Side-chain swaps in a nanobody designed against Helcococcus Prp

The starting design was a 125-residue nanobody that sat with its CDR2 and CDR3 loops against a largely helical face of its target, the ribosomal processing cysteine protease Prp from Helcococcus. All structures and binding effects described here were computed rather than measured, and may be mistaken.

Target sequence: MIKVKIKKRKDYITGFEMSGHAEFDKFGKDIVCAAASMLAYNTIDTFTDLLKLKDYIKYSVKDNLINFELEPEIQEINMHDSQLILKKFELGMKSLVAQYGDYVKIYYTEV

Starting nanobody: QVQLVESGGGSVQAGGSLRLSCAASGYPVSDLTIGWFRQAPGKEREGVAALIGKYGVAYYADSVKGRFTVSLDNAKNTVYLQMNSLKPEDTALYYCAAVPRTIPFLNREESYDYWGQGTQVTVSA

Numbering runs sequentially along each chain and follows no antibody scheme. In CDR2, the binder's Tyr55 lay against target Tyr41, Ile44, Tyr59 and Val61 and hydrogen-bonded to Asp45, while binder Lys54 formed salt bridges with target Asp45 and Asp49. The target's Tyr41 was also met by the binder's Ile52, Tyr59 and Thr102; note that each chain had a Tyr59. In CDR3, Pro104 rested on target Met38, and Phe105 on target Gly28 and Ala34. Each variant was made from the best design so far, called the baseline, and compared with it.

The first variant combined I52F, Y55F and F105W, and in the modelled complex it bound far less favorably than the baseline. No reliable pose emerged, so its contacts could not be read. The swaps enlarged two contacting side chains and removed the hydroxyl that had bonded to target Asp45. Crowding or the missing bond could have been responsible, but no single swap could be blamed.

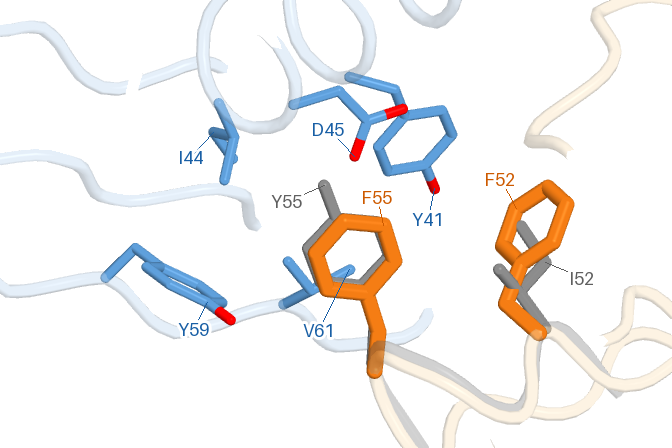
The Y55F and I52F swaps, with old side chains in gray, new ones in orange, and target Tyr41, Ile44, Asp45, Tyr59 and Val61 in blue. Each close-up shows one of several predicted models, with close polar atoms joined by dashes; the text follows the consensus of the predictions, so the two can differ.

Together, K54R, V57A and L106A were predicted to keep affinity near the baseline. Arginine preserved lysine's salt bridges to target Asp45 and Asp49 and its hydrogen bond to Thr48, suggesting that either positive side chain suited this acidic patch. Binder Ala57 only grazed target Val61, where valine had packed, and position 106 had no lasting contact before or after. The swaps were not kept.

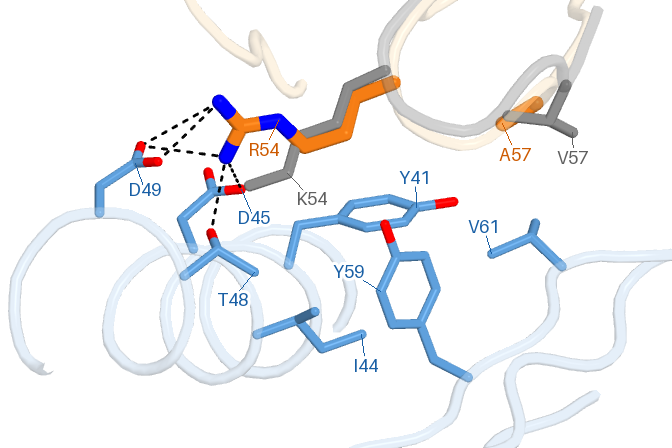
K54R and V57A beside target residues including Asp45, Thr48, Asp49 and Val61.

For R101Y, essentially no effect on affinity was expected. Neither arginine nor tyrosine held a steady contact with the target, which probably explained why losing a charge mattered so little. The starting design remained the baseline.

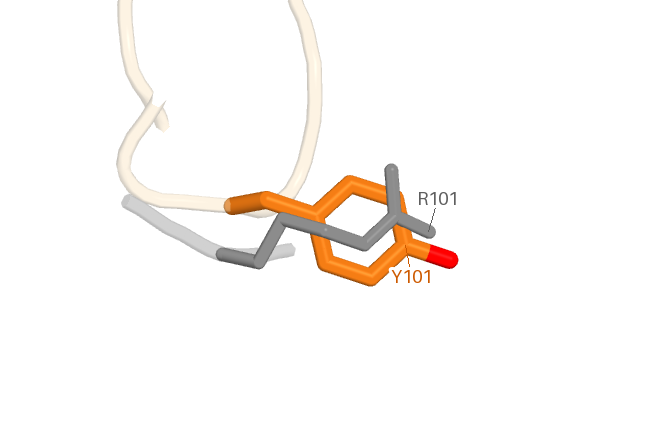
R101Y, with no target residue near enough to be drawn.

Variant P104V was predicted to enhance affinity. Proline had touched only target Met38, whereas valine packed against Ala34, Ser37 and Met38. Residues three or four apart share a face of a helix, and the branched side chain appeared to cover that face more fully. This variant became the baseline.

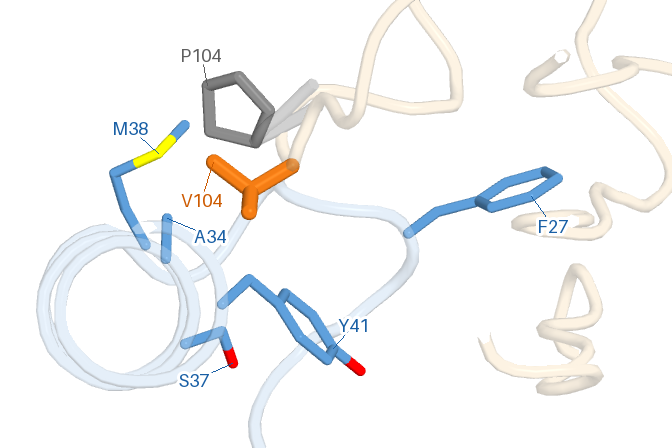
P104V with target Phe27, Ala34, Ser37, Met38 and Tyr41.

The Y55N variant was modelled as a far weaker binder than this baseline and was dropped. It could not be placed on the target with confidence. Asparagine can form hydrogen bonds, but it was probably too short and polar to replace a ring that had lain among target Tyr41, Ile44, Tyr59 and Val61 while reaching Asp45.

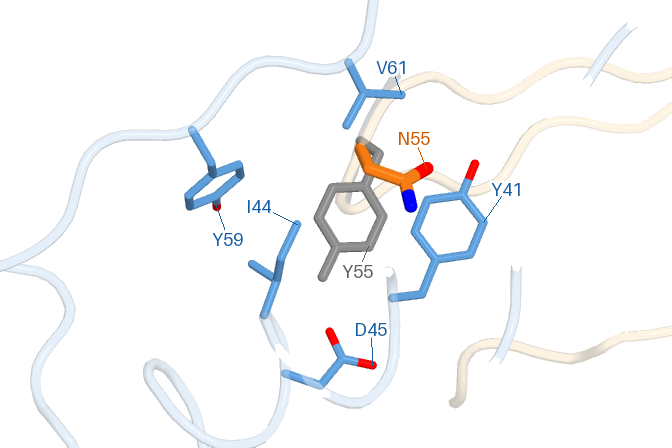
Y55N laid onto the earlier design's pose, with target Tyr41, Ile44, Asp45, Tyr59 and Val61.

With F105S, the nanobody was computed to bind about as favorably as the baseline. Phenylalanine had rested on target Ala34, while serine merely brushed Phe27 and Gly28. A large hydrophobic residue at an interface can look important, yet this ring seemed to contribute little. The baseline retained Phe105.

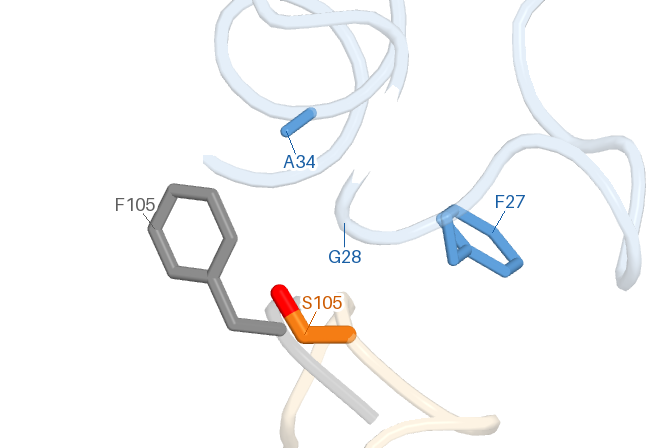
F105S near target Phe27, Gly28 and Ala34.

Y59S lowered predicted affinity sharply and was not kept. The binder's Tyr59 had packed against target Phe27 and hydrogen-bonded to Tyr41, and the serine variant had no dependable pose. Serine keeps a hydroxyl but has neither the ring nor its reach, so this swap alone could not separate lost packing from a lost bond.

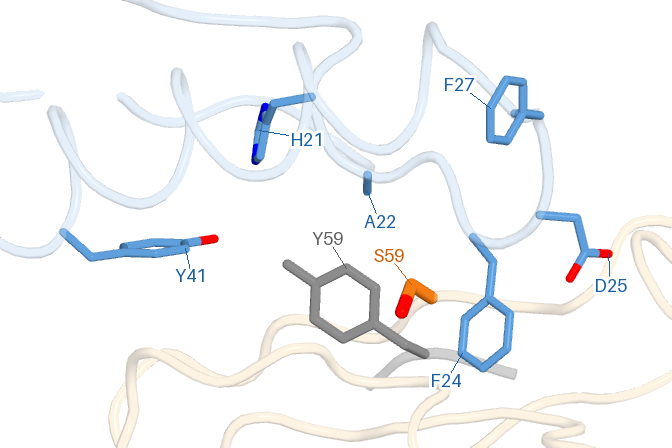
Y59S with target residues including Phe24, Phe27 and Tyr41.

The expected effect of T102L with N107P was detrimental, and the baseline stood. Binder Thr102 had touched target Tyr41 and hydrogen-bonded to Asp45; leucine kept the first contact and added Met38, but could not make the bond. Proline at 107 gave up asparagine's contact with target Phe27 and would also have restricted the loop's backbone. Either swap might have outweighed the added packing.

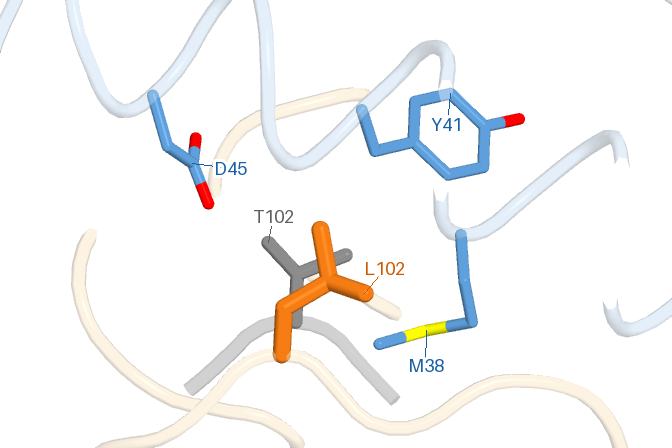
T102L with target Met38, Tyr41 and Asp45.

The variant carrying Y55H and N107T was predicted to be affinity-lowering. Histidine retained tyrosine's packing partners and the bond to target Asp45, and added a bond to target Tyr59. Binder Thr107 traded target Phe27 for Phe24 and Asp25, bonding to the latter's backbone. These contacts did not explain the decline, a reminder that more contacts need not mean a better design. Neither swap was carried forward.

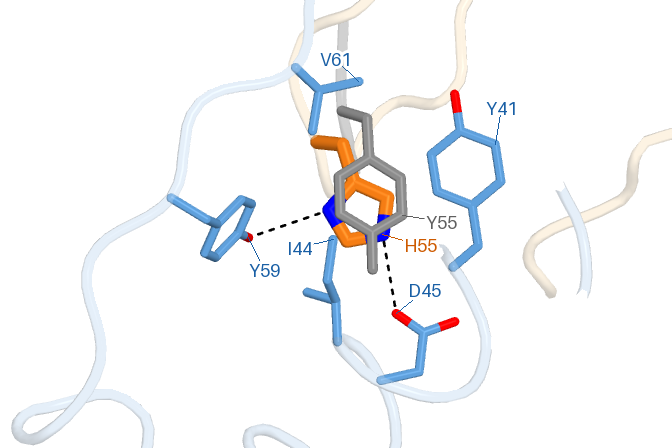
Y55H among target Tyr41, Ile44, Asp45, Tyr59 and Val61.

Combining I52Y, Y55L and F105H gave a much weaker predicted binder, which was set aside. There was no trustworthy pose to inspect. Leucine at 55 stayed hydrophobic but lacked the flat ring and the hydroxyl for target Asp45, while tyrosine at 52 added bulk where isoleucine had met target Tyr41. Both were plausible costs, though neither could be separated from the swap at 105.

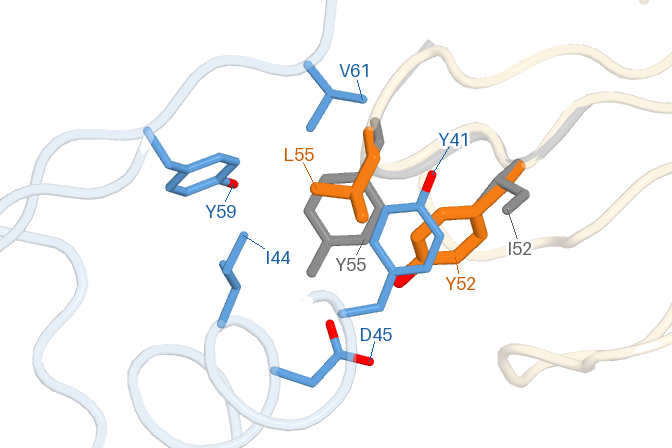
Y55L and I52Y laid onto the earlier design's pose, with target Tyr41, Ile44, Asp45, Tyr59 and Val61.

The Y55D variant was computed to bind far less favorably than the baseline, and it too was discarded without a credible pose. Aspartate removed the aromatic surface and, in the old arrangement, would have put a negative charge among hydrophobic groups near target Asp45. Since neutral asparagine had also fared badly, loss of the tyrosine was a simpler explanation than repulsion alone.

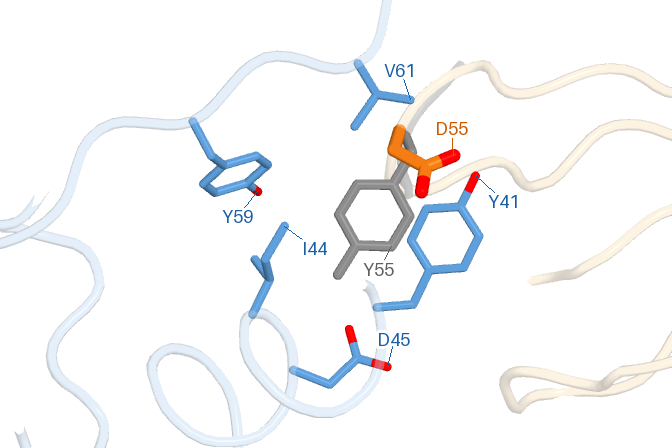
Y55D laid onto the earlier design's pose, beside target Tyr41, Ile44, Asp45, Tyr59 and Val61.

Made together, V57A, V104T and S111A raised predicted affinity above the baseline. Threonine has much the same branched shape as valine, with a hydroxyl replacing one methyl group. At 104 it kept the packing against target Ala34, Ser37 and Met38, reached Tyr41, and hydrogen-bonded to the backbone of Ala34. Binder Ala57 still touched target Val61, and position 111 made no steady contact in either form. Elsewhere, binder Asp62 came against target Asp25, a potentially unfavorable meeting of like charges. Thr104 offered the likeliest explanation for the gain, although it was not tested alone. All three swaps entered the baseline.

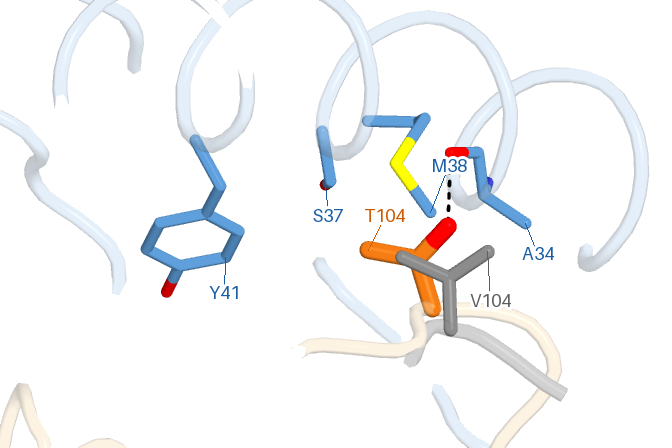
V104T against target Ala34, Ser37, Met38 and Tyr41.

R108F had no appreciable effect on expected affinity and was not adopted. Although it lay in CDR3, position 108 did not steadily engage the target as either arginine or phenylalanine, so the new ring apparently found nothing to pack against.

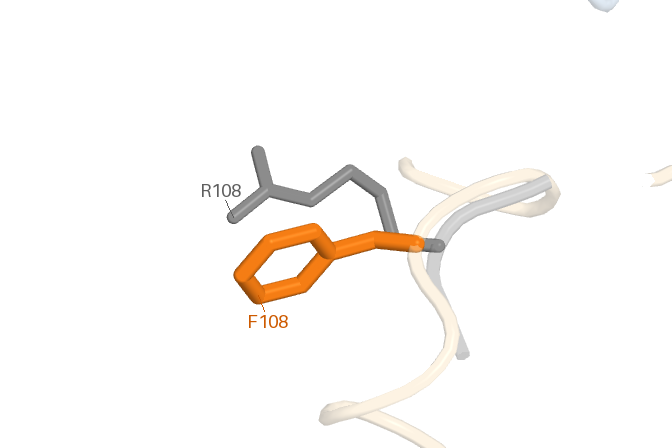
R108F, with no target residue close enough to show.

Variant D31T was predicted to preserve affinity. This CDR1 position had no lasting target contact before or after the swap, consistent with an interface built mainly from the other two loops. The baseline was unchanged.

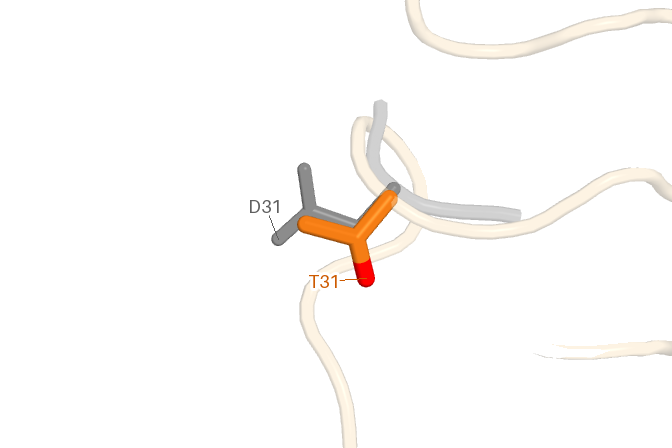
D31T, with no target residue within drawing distance.

With L106A and N107H, the nanobody was modelled as a stronger binder than the baseline. Binder Leu106 and Asn107 had both leaned on target Phe24, with the asparagine bonding to the backbone of Phe24 and Asp25. His107 engaged the same target loop further along, bonding to the backbone of Phe27 and packing against Phe27 and Lys29, while the binder's Ala106 made only glancing contact. Binder Tyr55 gained packing against target Asp45, but binder Ala57 lost target Val61, and binder Tyr59 lost its bond to target Tyr41. The smaller residue at 106 may have let histidine settle against the loop, though the credit belonged to the pair. Both swaps were carried forward.

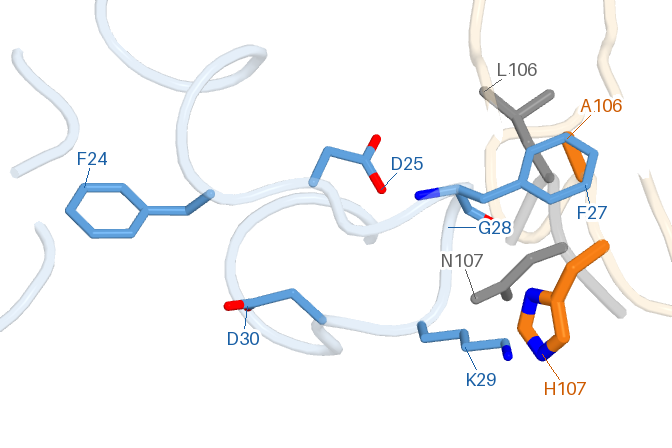
N107H and L106A beside target residues including Phe24, Asp25, Phe27 and Lys29.

In the modelled complex, the variant with I52F and Y55F bound far less favorably than the new baseline and was rejected. As when these swaps had accompanied F105W, no convincing pose was found, so the tryptophan was not needed for a large loss. Phenylalanine at 55 could not reproduce the hydroxyl's bonding to target Asp45, and a ring at 52 might have crowded target Tyr41. Their separate costs remained unknown.

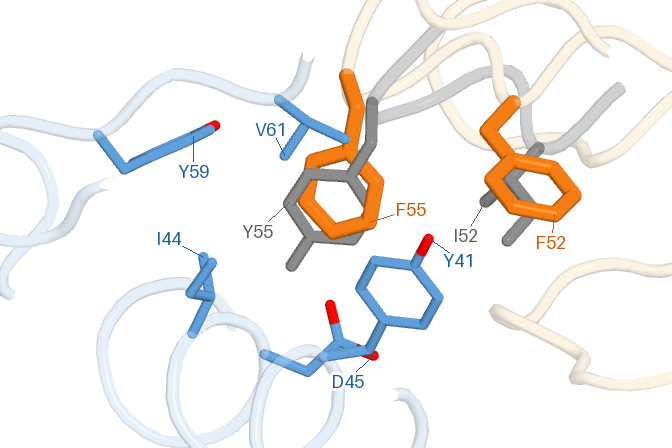
Y55F and I52F with target Tyr41, Ile44, Asp45, Tyr59 and Val61.

On its own, I52P greatly lowered predicted affinity. Isoleucine had packed against target Tyr41, and the proline variant could not be positioned reliably. Proline removes a backbone hydrogen-bond donor and limits backbone angles, so it may have distorted CDR2 as well as disturbing that contact. Ile52 stayed.

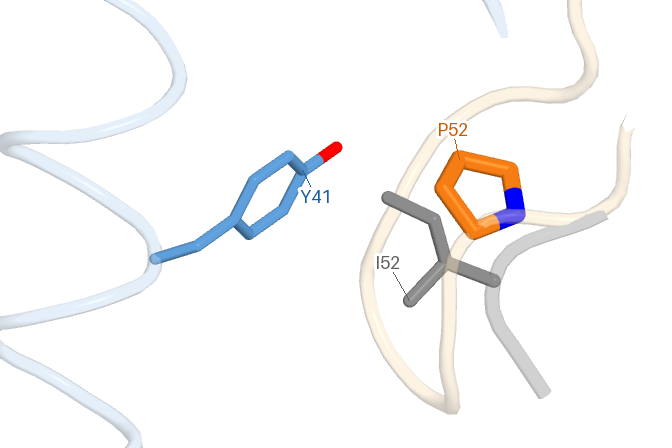
I52P laid onto the earlier design's pose, next to target Tyr41.

For Y59F, little effect on affinity was expected, and the swap was not retained. The binder's tyrosine had rested on target Phe27, and phenylalanine rested on Phe24 instead. The bond to target Tyr41 was already absent from this baseline, leaving the hydroxyl with no evident job. Set beside Y59S, this suggested that the ring mattered most, although the two swaps were made on different baselines.

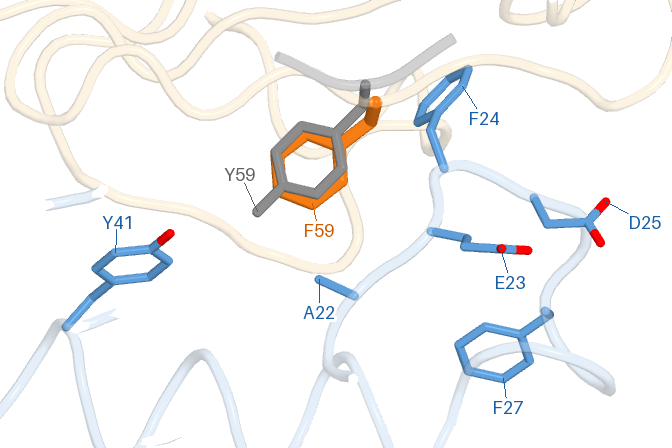
Y59F with target residues including Phe24, Phe27 and Tyr41.

The best design overall was the one produced by L106A and N107H, which differed from the start by V57A, P104T, L106A, N107H and S111A. It was predicted to bind far better than the starting nanobody, with moderate confidence in its modelled interface.

Final nanobody: QVQLVESGGGSVQAGGSLRLSCAASGYPVSDLTIGWFRQAPGKEREGVAALIGKYGAAYYADSVKGRFTVSLDNAKNTVYLQMNSLKPEDTALYYCAAVPRTITFAHREEAYDYWGQGTQVTVSA

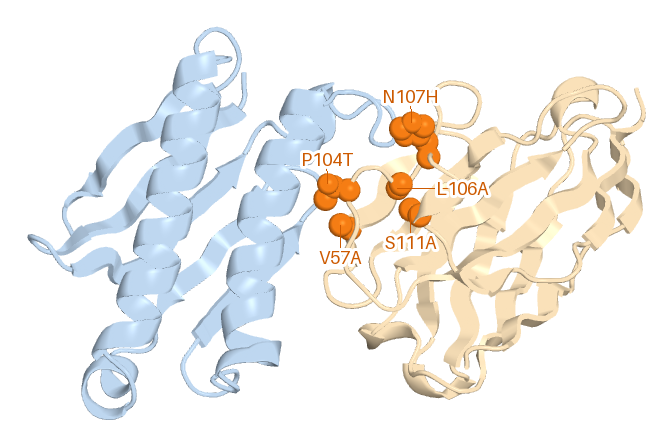
The whole final complex, with the target in pale blue, the binder in pale orange, and side chains that differ from the start as orange spheres.

Taken together, the predictions favored a binder anchored around the target's Tyr41 and Asp45. Binder position 55 was best served by tyrosine, with a ring for the hydrophobic patch and a hydroxyl for Asp45; every variant that replaced it fared worse. Around it, the favored binder residues were isoleucine at 52, a positive side chain at 54 for target Asp45 and Asp49, an aromatic ring at 59, and threonine at 102, although 54 and 102 were changed only alongside other positions. The gains came with a small branched residue at 104 against the target helix, threonine in the best design, and with alanine at 106 plus histidine at 107 against the loop around target Phe27.

The predictions argued against short polar or acidic residues at binder position 55, serine at 59, proline at 52, an aromatic at 52 combined with loss of Tyr55, and leucine at 102 paired with proline at 107. The single swaps tried at 31, 101, 105 and 108 made little predicted difference.